Redesigning a nanobody against the sulfur carrier protein ThiS

The target was ThiS, a small sulfur carrier protein from Shewanella. Its binding site lay across several strands and the loops and short helices beside them.

Target sequence: MKVRQVVNEGITVIEIHINGEPHQLAATISLTKLLKARHIEPQSIAVVVNEIIIPRSQWPQHQCEMGDVIELFSAVAGG

Starting nanobody (VHH) sequence: EVQLVESGGGLVQPGGSLRLSCAASGRTGSIYYMGWFRQAPGQEREFVALIALKDDSTDYSDSAKGRFTISRDNAKNTVYLQMNSLKPEDTGVYFCAAIIRGPRPYAYWGQGTQVTVSS

Computed backbone of the complex, before any changes:
Amino acid sequence: MKVRQVVNEGITVIEIHINGEPHQLAATISLTKLLKARHIEPQSIAVVVNEIIIPRSQWPQHQCEMGDVIELFSAVAGG
Amino acid sequence: EVQLVESGGGLVQPGGSLRLSCAASGRTGSIYYMGWFRQAPGQEREFVALIALKDDSTDYSDSAKGRFTISRDNAKNTVYLQMNSLKPEDTGVYFCAAIIRGPRPYAYWGQGTQVTVSS
């Protein structure tokens, strides 16, 4: 698990990694909201957080937290 | 390099069953997850099922849940998809995927096996 804390100009942000790239969040959000924000069709992917498959029935309740390593697996989701 | 070979596709009547197999060969030691995606003509490839090789945890698409079961043979780097209660909308090419451990996940894909559900 890669954890990176970022403190910038007195603002605390949550940093997660999605498919190897860092992403900044202002607050925790659910996997469902994360996918909607990225315009990802749920039918096209599987989601793994910190090496644990997260079943899609749990996505609305699963909150993304500081240091999460999220892997999205899709045939059409290039980098 | 990892090579994936799918088998088990065919023509089946609605309500029938098929069992797909996917054998991984080559440098398989970095494989974390194996799974199945499918593609109907004119459609994007969609997720069907995924299994973690570490602990056999799984996820299924909404259309597969309750009808399809992913499983694996620990000794042979082979995964299976048992497909029951097949419907015409399950028709398509089924692709095996092997997902590689690393900071940027990468997938190897098989060539696919055709599944046709038709009366």
């Amino acid at each position: 698990m890669k954890v990176r804390q970022v403190v910038n100009e007195g603002i605390t942000v949550i940093e997660i990694h999605i498919n190897g790239e860092p992403h900044q969040l202002a607050a925790t959000i659910s996997l469902t909201k994360l996918l909607k924000a990225r315009h990802i069709e749920p039918q096209s992917i599987a989601v793994v957080v910190n090496e644990i498959i997260i079943p899609r029935s749990q996505w609305p309740q699963h909150q993304c937290e500081m240091g999460d390593v999220i892997e999205l697996f899709s045939a059409v989701a290039g980098g | 390099e990892v090579q994936l070979v799918e088998s088990g596709g065919g023509l089946v009547q609605p309500g029938g069953s098929l069992r797909l197999s996917c054998a991984a060969s080559g440098r398989t030691g970095s494989i974390y997850y194996m799974g199945w995606f499918r593609q109907a003509p004119g459609q994007e490839r969609e997720f069907v099922a995924l299994i973690a090789l570490k602990d056999d945890s799984t996820d299924y698409s909404d259309s597969a849940k309750g009808r399809f079961t992913i499983s694996r043979d620990n000794a042979k780097n082979t995964v299976y998809l048992q497909m029951n209660s097949l419907k015409p909308e399950d028709t398509g090419v089924y692709f095996c995927a092997a997902i590689i451990r690393g900071p940027r996940p990468y997938a190897y894909w098989g060539q696919g096996t055709q599944v046709t559900v038709s009366s």

Residues are numbered sequentially along each chain, without an antibody numbering scheme. All structures and binding effects were predicted from computer models, and none was measured.

The site had a nonpolar middle made of target A46, V48, I53 and F73, bordered by acidic E51 and E71 and by basic R56. The binder initially covered this middle with Y33 in CDR1, framework F47, L50 and A52 in CDR2, and I99 in CDR3. Binder Y32 and R101 met target E51, while binder D59 paired with target R56. Each design was made from and compared with the parent sequence, meaning the best design up to that point.

Applied to this binder, D59Q in CDR2 was predicted to be detrimental to binding. The aspartate had rested against target P55, hydrogen-bonded to the backbone of R56 and formed a salt bridge with its side chain. Glutamine is longer and uncharged, so it probably could not reproduce that arrangement, although the variant could not be placed reliably on the target.

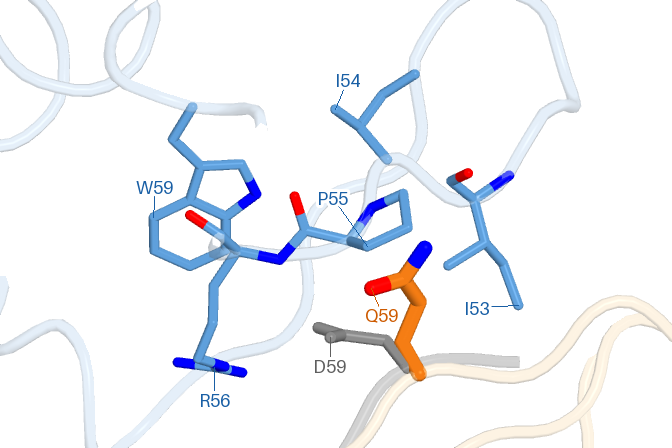
D59Q laid onto the earlier design's pose near target I53, I54, P55, R56 and W59, with the old side chain gray, the new one orange and target residues blue. Here and below, any dashes link polar atoms that lie close in one sampled model; the text goes by what most predictions agree on, which may be fewer bonds.

Under the CDR3 variant P103H/R104K, interaction with the target was expected to be essentially unaffected. Binder P103 had grazed target G20, whereas histidine found no lasting partner. Binder R104 had lacked a partner, and lysine only brushed target N19. Binder Y32 also lost its hold on target E51 at no evident net cost. The parent sequence was retained.

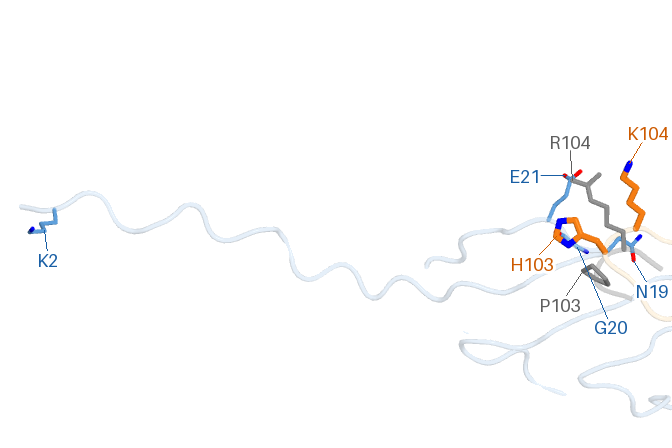
P103H/R104K with target K2, N19, G20 and E21.

The CDR2 variant A52S/D59S was predicted to leave the binder less able to bind. It put a hydroxyl where binder A52 had lain against nonpolar target I53, and it removed the charge facing target R56. Either substitution could have been responsible, and no dependable model of the complex emerged.

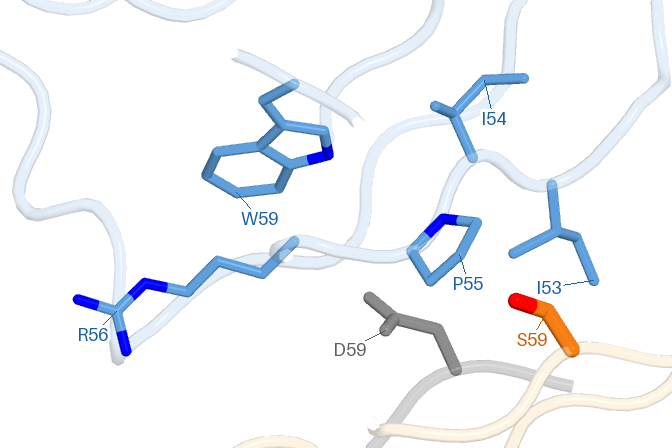
D59S with target I53, I54, P55, R56 and W59.

The Y33W substitution in CDR1 reduced the computed affinity. Tyrosine had fitted against target V48, I53 and F73 while hydrogen-bonding to the backbone of E51. Tryptophan is also aromatic, but it lacks the hydroxyl and may have been too bulky for this space. Its own position remained uncertain.

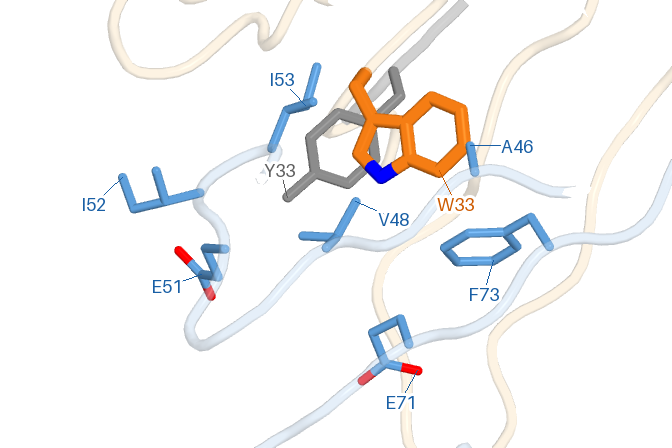
Y33W with target A46, V48, E51, I52, I53, E71 and F73.

Once R101Y was made in CDR3, the modelled interaction stayed about as strong as in the parent sequence. A salt bridge to target E51 gave way to glancing contacts with V48, E51, E71 and F73, and binder Y32 again let go of target E51. That salt bridge therefore seemed dispensable, but tyrosine offered no advantage and was not kept.

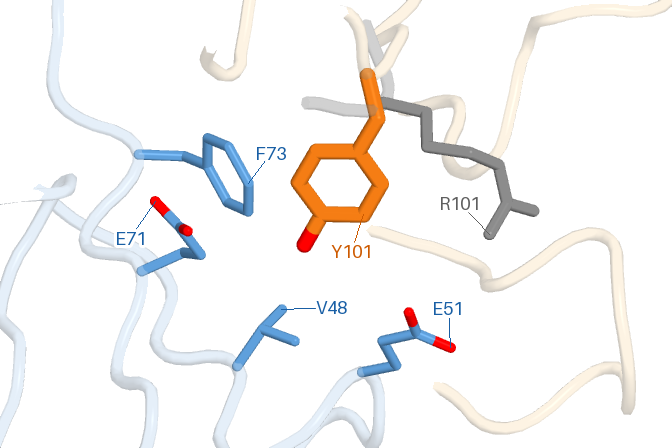
R101Y with target V48, E51, E71 and F73.

R104G in CDR3 was predicted to be neutral for binding. Neither arginine nor glycine held a steady contact with the target, which probably explains why the loss of a whole side chain was tolerated. A hydrogen bond appeared between binder K65 and target S57 without a clear benefit, and the parent sequence stood.

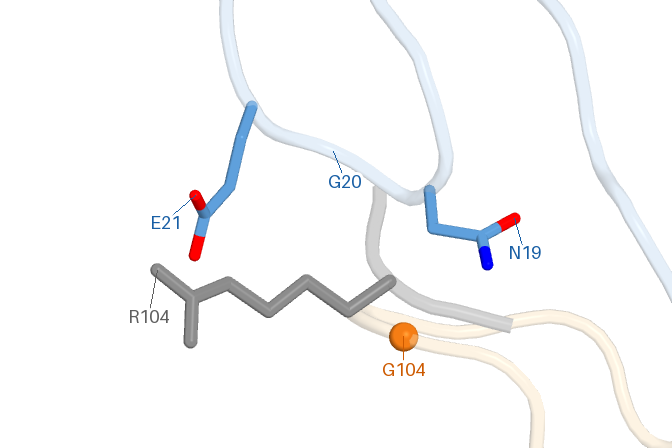
R104G with target N19, G20 and E21.

With D55N in CDR2, interaction with the target was expected to be strongly favored. Aspartate had made no stable contact, whereas asparagine hydrogen-bonded to the backbone of target E51. An amide can donate such a bond, and removing a negative charge near a glutamate may also have eased repulsion. Binder S57 gained packing and a backbone hydrogen bond at target I53, and binder D59 settled against target R56, although binder Y32 lost its bond and packing with target E51. This design became the parent sequence.

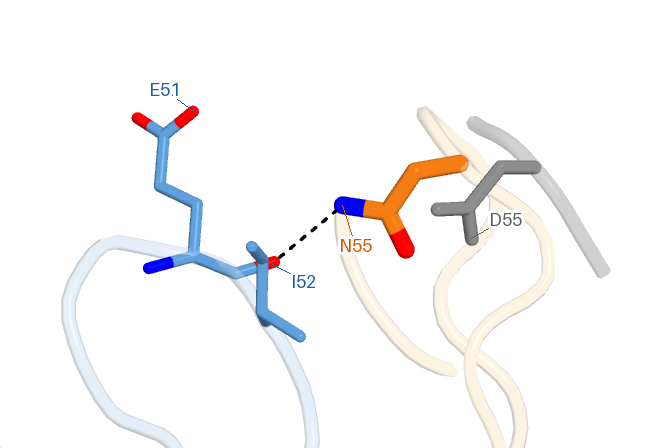
D55N with target E51 and I52.

The S57D/R101N variant, spanning CDR2 and CDR3, was predicted to leave the binder far less able to bind. Binder S57 had bonded to the backbone of target I53, and binder R101 by now formed salt bridges with target E51 and E71. Adding an acid and removing a base plausibly made the binder too negative for this patch. No reliable placement was found, and the effects of the two substitutions could not be separated.

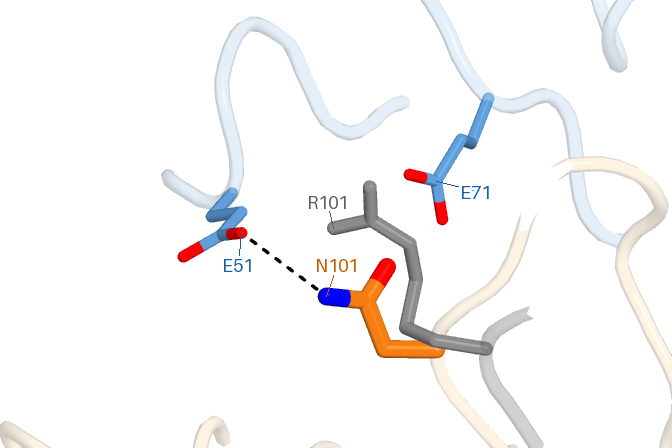
R101N with target E51 and E71.

The Y32H substitution in CDR1 was neutral with respect to computed affinity. In this parent sequence the tyrosine only skimmed target E51, and histidine made no persistent contact. Little was lost or gained, and the substitution was not adopted.

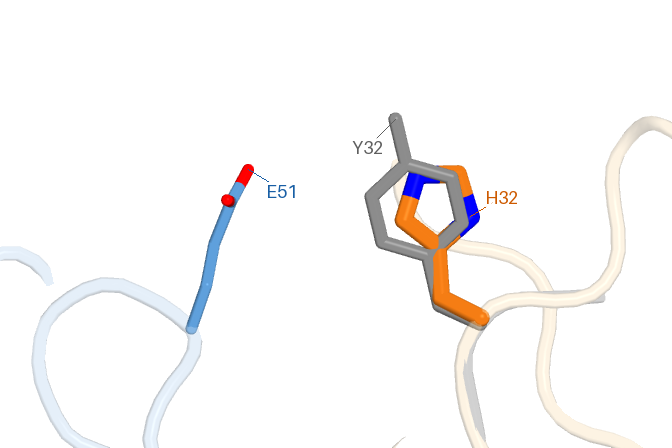
Y32H with target E51.

Once Y32R was made at the same position, the modelled interaction was strengthened. Arginine turned the faint contact with target E51 into a salt bridge, presumably because it offered reach and a dependable positive charge that tyrosine and histidine lacked. Binder R101 meanwhile gave up its packing on target E51 and its salt bridges to E51 and E71, so the contacts alone did not fully explain the gain. Y32R was carried forward with D55N.

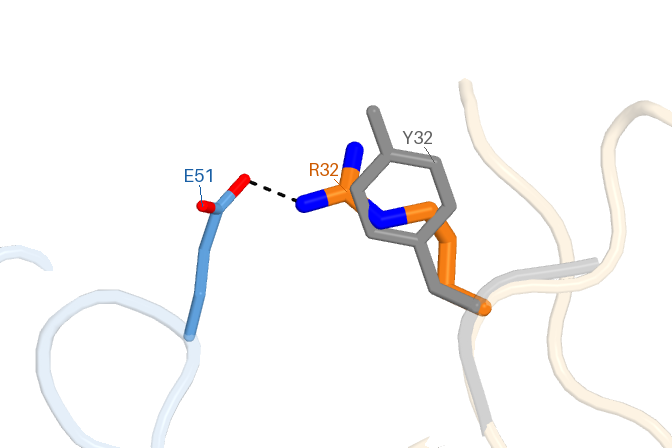
Y32R with target E51.

Applied to this new parent sequence, D59G in CDR2 was predicted to be highly detrimental to binding. Glycine abandoned the aspartate's contacts with target P55 and R56 and merely grazed I53. Packing was also lost between binder Y33, F47 and L50 and target I53, R56 and A46, respectively. Binder D62 picked up a salt bridge to target R56, but this apparently could not compensate.

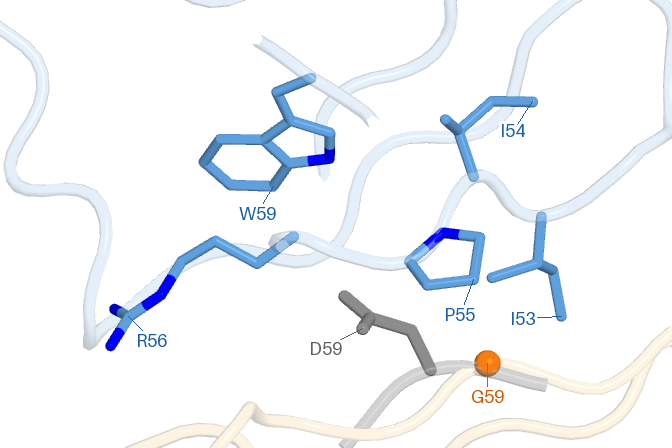
D59G with target I53, I54, P55, R56 and W59.

Under the CDR2 variant T58S, binding was expected to be largely unaffected. Threonine and serine both made only slight contact with target I53 and P55, suggesting that the threonine's methyl group contributed little. The parent sequence was unchanged.

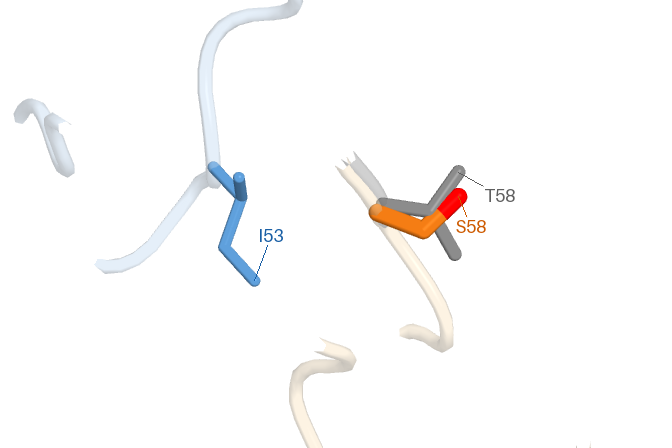
T58S with target I53.

The A52N variant in CDR2 was predicted to leave the binder much less able to bind. Alanine had sat against target I53, and with asparagine the models reached no trustworthy arrangement. A larger, polar side chain probably suited this close nonpolar contact poorly, a reading also compatible with A52S/D59S.

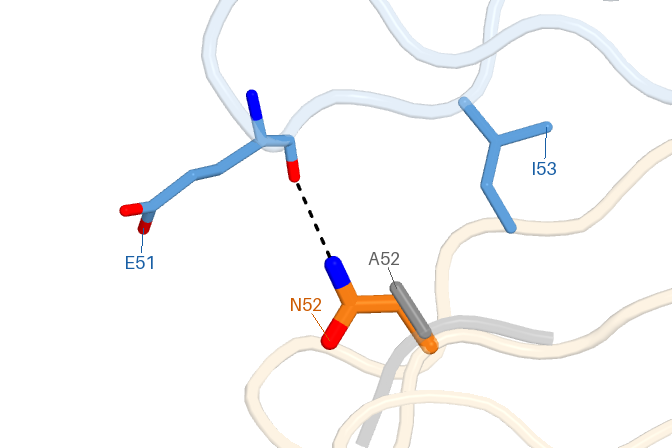
A52N with target E51 and I53.

The Y33L substitution in CDR1 sharply reduced the computed affinity. Leucine still met target I53 and F73 but no longer reached V48, and binder L50 came away from target A46. Together with Y33W, this suggested that the site needed the particular size and shape of tyrosine, and that hydrophobicity alone was insufficient.

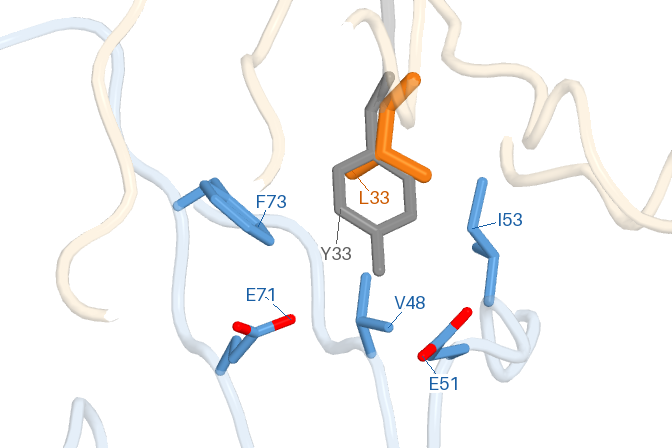
Y33L with target V48, E51, I53, E71 and F73.

Once I51M/D59A was made in CDR2, the modelled interaction was severely undermined, and the binder's placement became uncertain. Binder I51 had scarcely touched target I53, while binder D59 had held target P55 and R56. The earlier results at position 59 made loss of the aspartate the likelier cause, though methionine may have contributed.

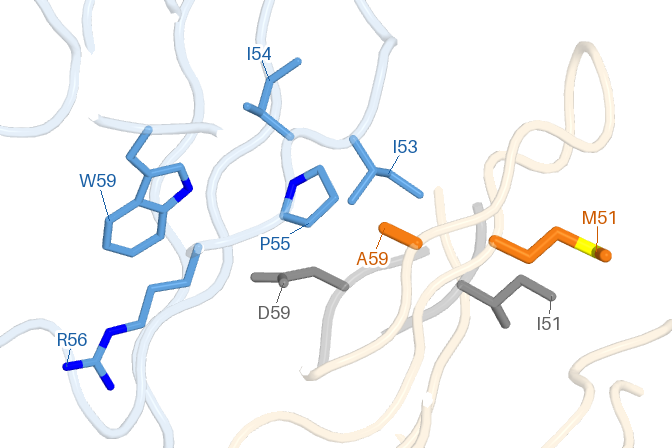
I51M/D59A with target I53, I54, P55, R56 and W59.

D59N on its own was predicted to be very detrimental to binding, and it yielded no convincing complex. Asparagine nearly matches aspartate in size and can still hydrogen-bond, but it cannot form a salt bridge with target R56. This was the clearest sign that negative charge mattered here. The same exchange had helped at binder position 55, where the neighboring target residue was acidic.

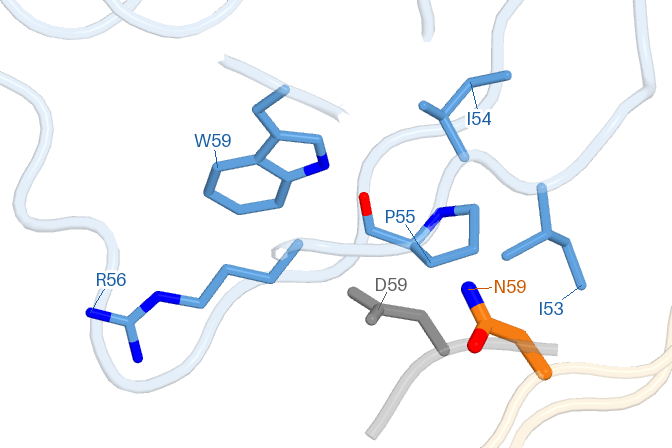
D59N with target I53, I54, P55, R56 and W59.

With S57V in CDR2, interaction with the target was expected to be strongly disfavored. Serine had nestled against target I53 and hydrogen-bonded to its backbone. Valine lacks the hydroxyl and adds branched bulk, either of which may have disturbed that fit, but the variant's structure was too uncertain to tell.

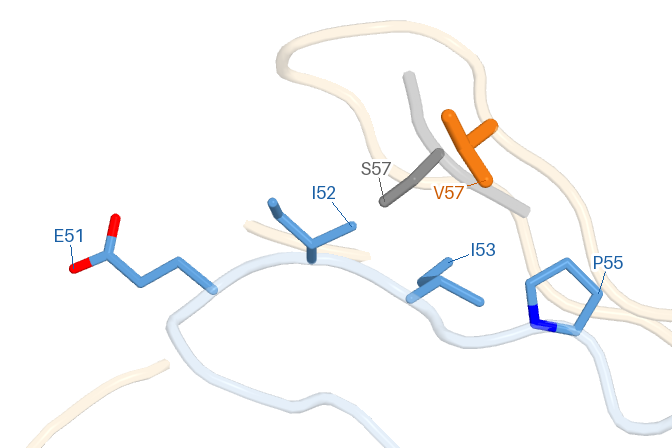
S57V with target E51, I52, I53 and P55.

The CDR2 variant L50A/T58I was predicted to leave the binder better able to bind. Binder L50 had contacted target A46, I53 and F73, of which alanine kept only F73. Isoleucine at 58, like threonine, just brushed target I53 and P55. Elsewhere, binder Y33 gained packing on target E51 and E71, and binder S57 on target I52, while binder P105 left target F73. The smaller residue may have let its neighbors settle differently, but the direct contacts did not explain the gain, and neither substitution was tested alone. Both entered the parent sequence.

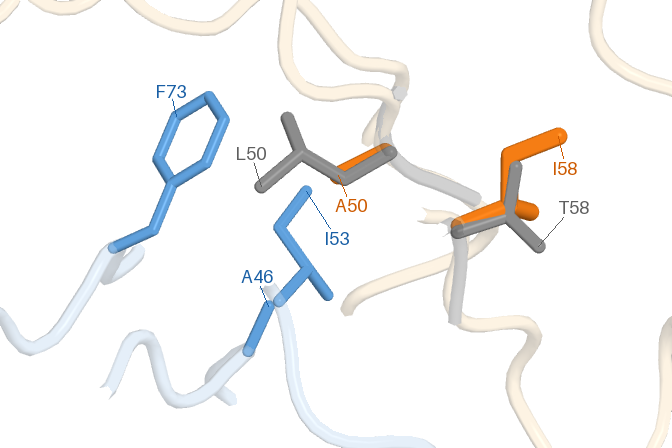
L50A/T58I with target A46, I53 and F73.

The A107P substitution in CDR3 enhanced the computed affinity. Alanine had made only passing contact with target G78, whereas proline lay against target F73. Proline rings pack well on aromatic side chains, and this one may also have stiffened the loop. Binder Y33 lost its packing on target E51, and the substitution was kept.

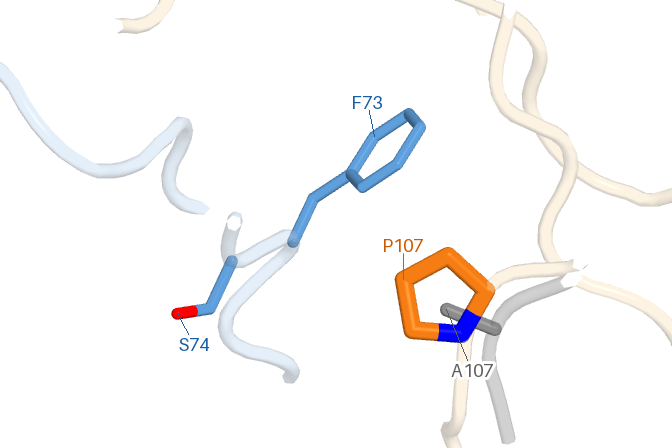
A107P with target F73 and S74.

The best design overall carried Y32R/L50A/D55N/T58I/A107P. It was predicted to bind far better than the starting nanobody, and its interface was modelled with confidence.

Final sequence: EVQLVESGGGLVQPGGSLRLSCAASGRTGSIRYMGWFRQAPGQEREFVAAIALKNDSIDYSDSAKGRFTISRDNAKNTVYLQMNSLKPEDTGVYFCAAIIRGPRPYPYWGQGTQVTVSS

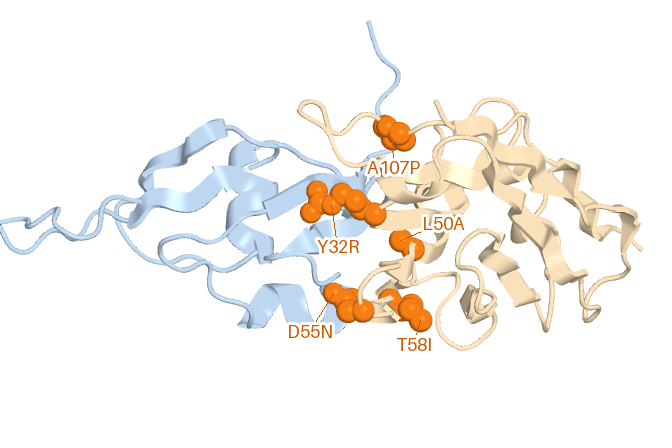
The whole final complex, with the target pale blue, the binder pale orange and the side chains that differ from the start as orange spheres.

Taken together, the predictions favored a closely fitted cover for the target's nonpolar middle. Binder Y33 lay on target V48 and F73 and finally hydrogen-bonded to E71, while the small binder A52 met target I53. Binder F37, A50, A97, I99 and P107 gathered around target F73, with proline favored at 107 and alanine at 50 supported only alongside I58. Framework F47 and Y60 contacted target R56, and framework R45 and W109 contacted target A75, though these positions were never varied.

Around that middle, the predictions favored matching the local charge and backbone: aspartate at binder 59 for target R56, arginine at binder 32 for target E51 and E71, neutral asparagine at binder 55 for the backbone of target E51, and serine at binder 57 for the backbone of target I53. They argued against removing the binder's charge at 59, leaving an acid at 55, placing valine at 57 or a larger polar residue at 52, and exchanging Y33 for leucine or tryptophan.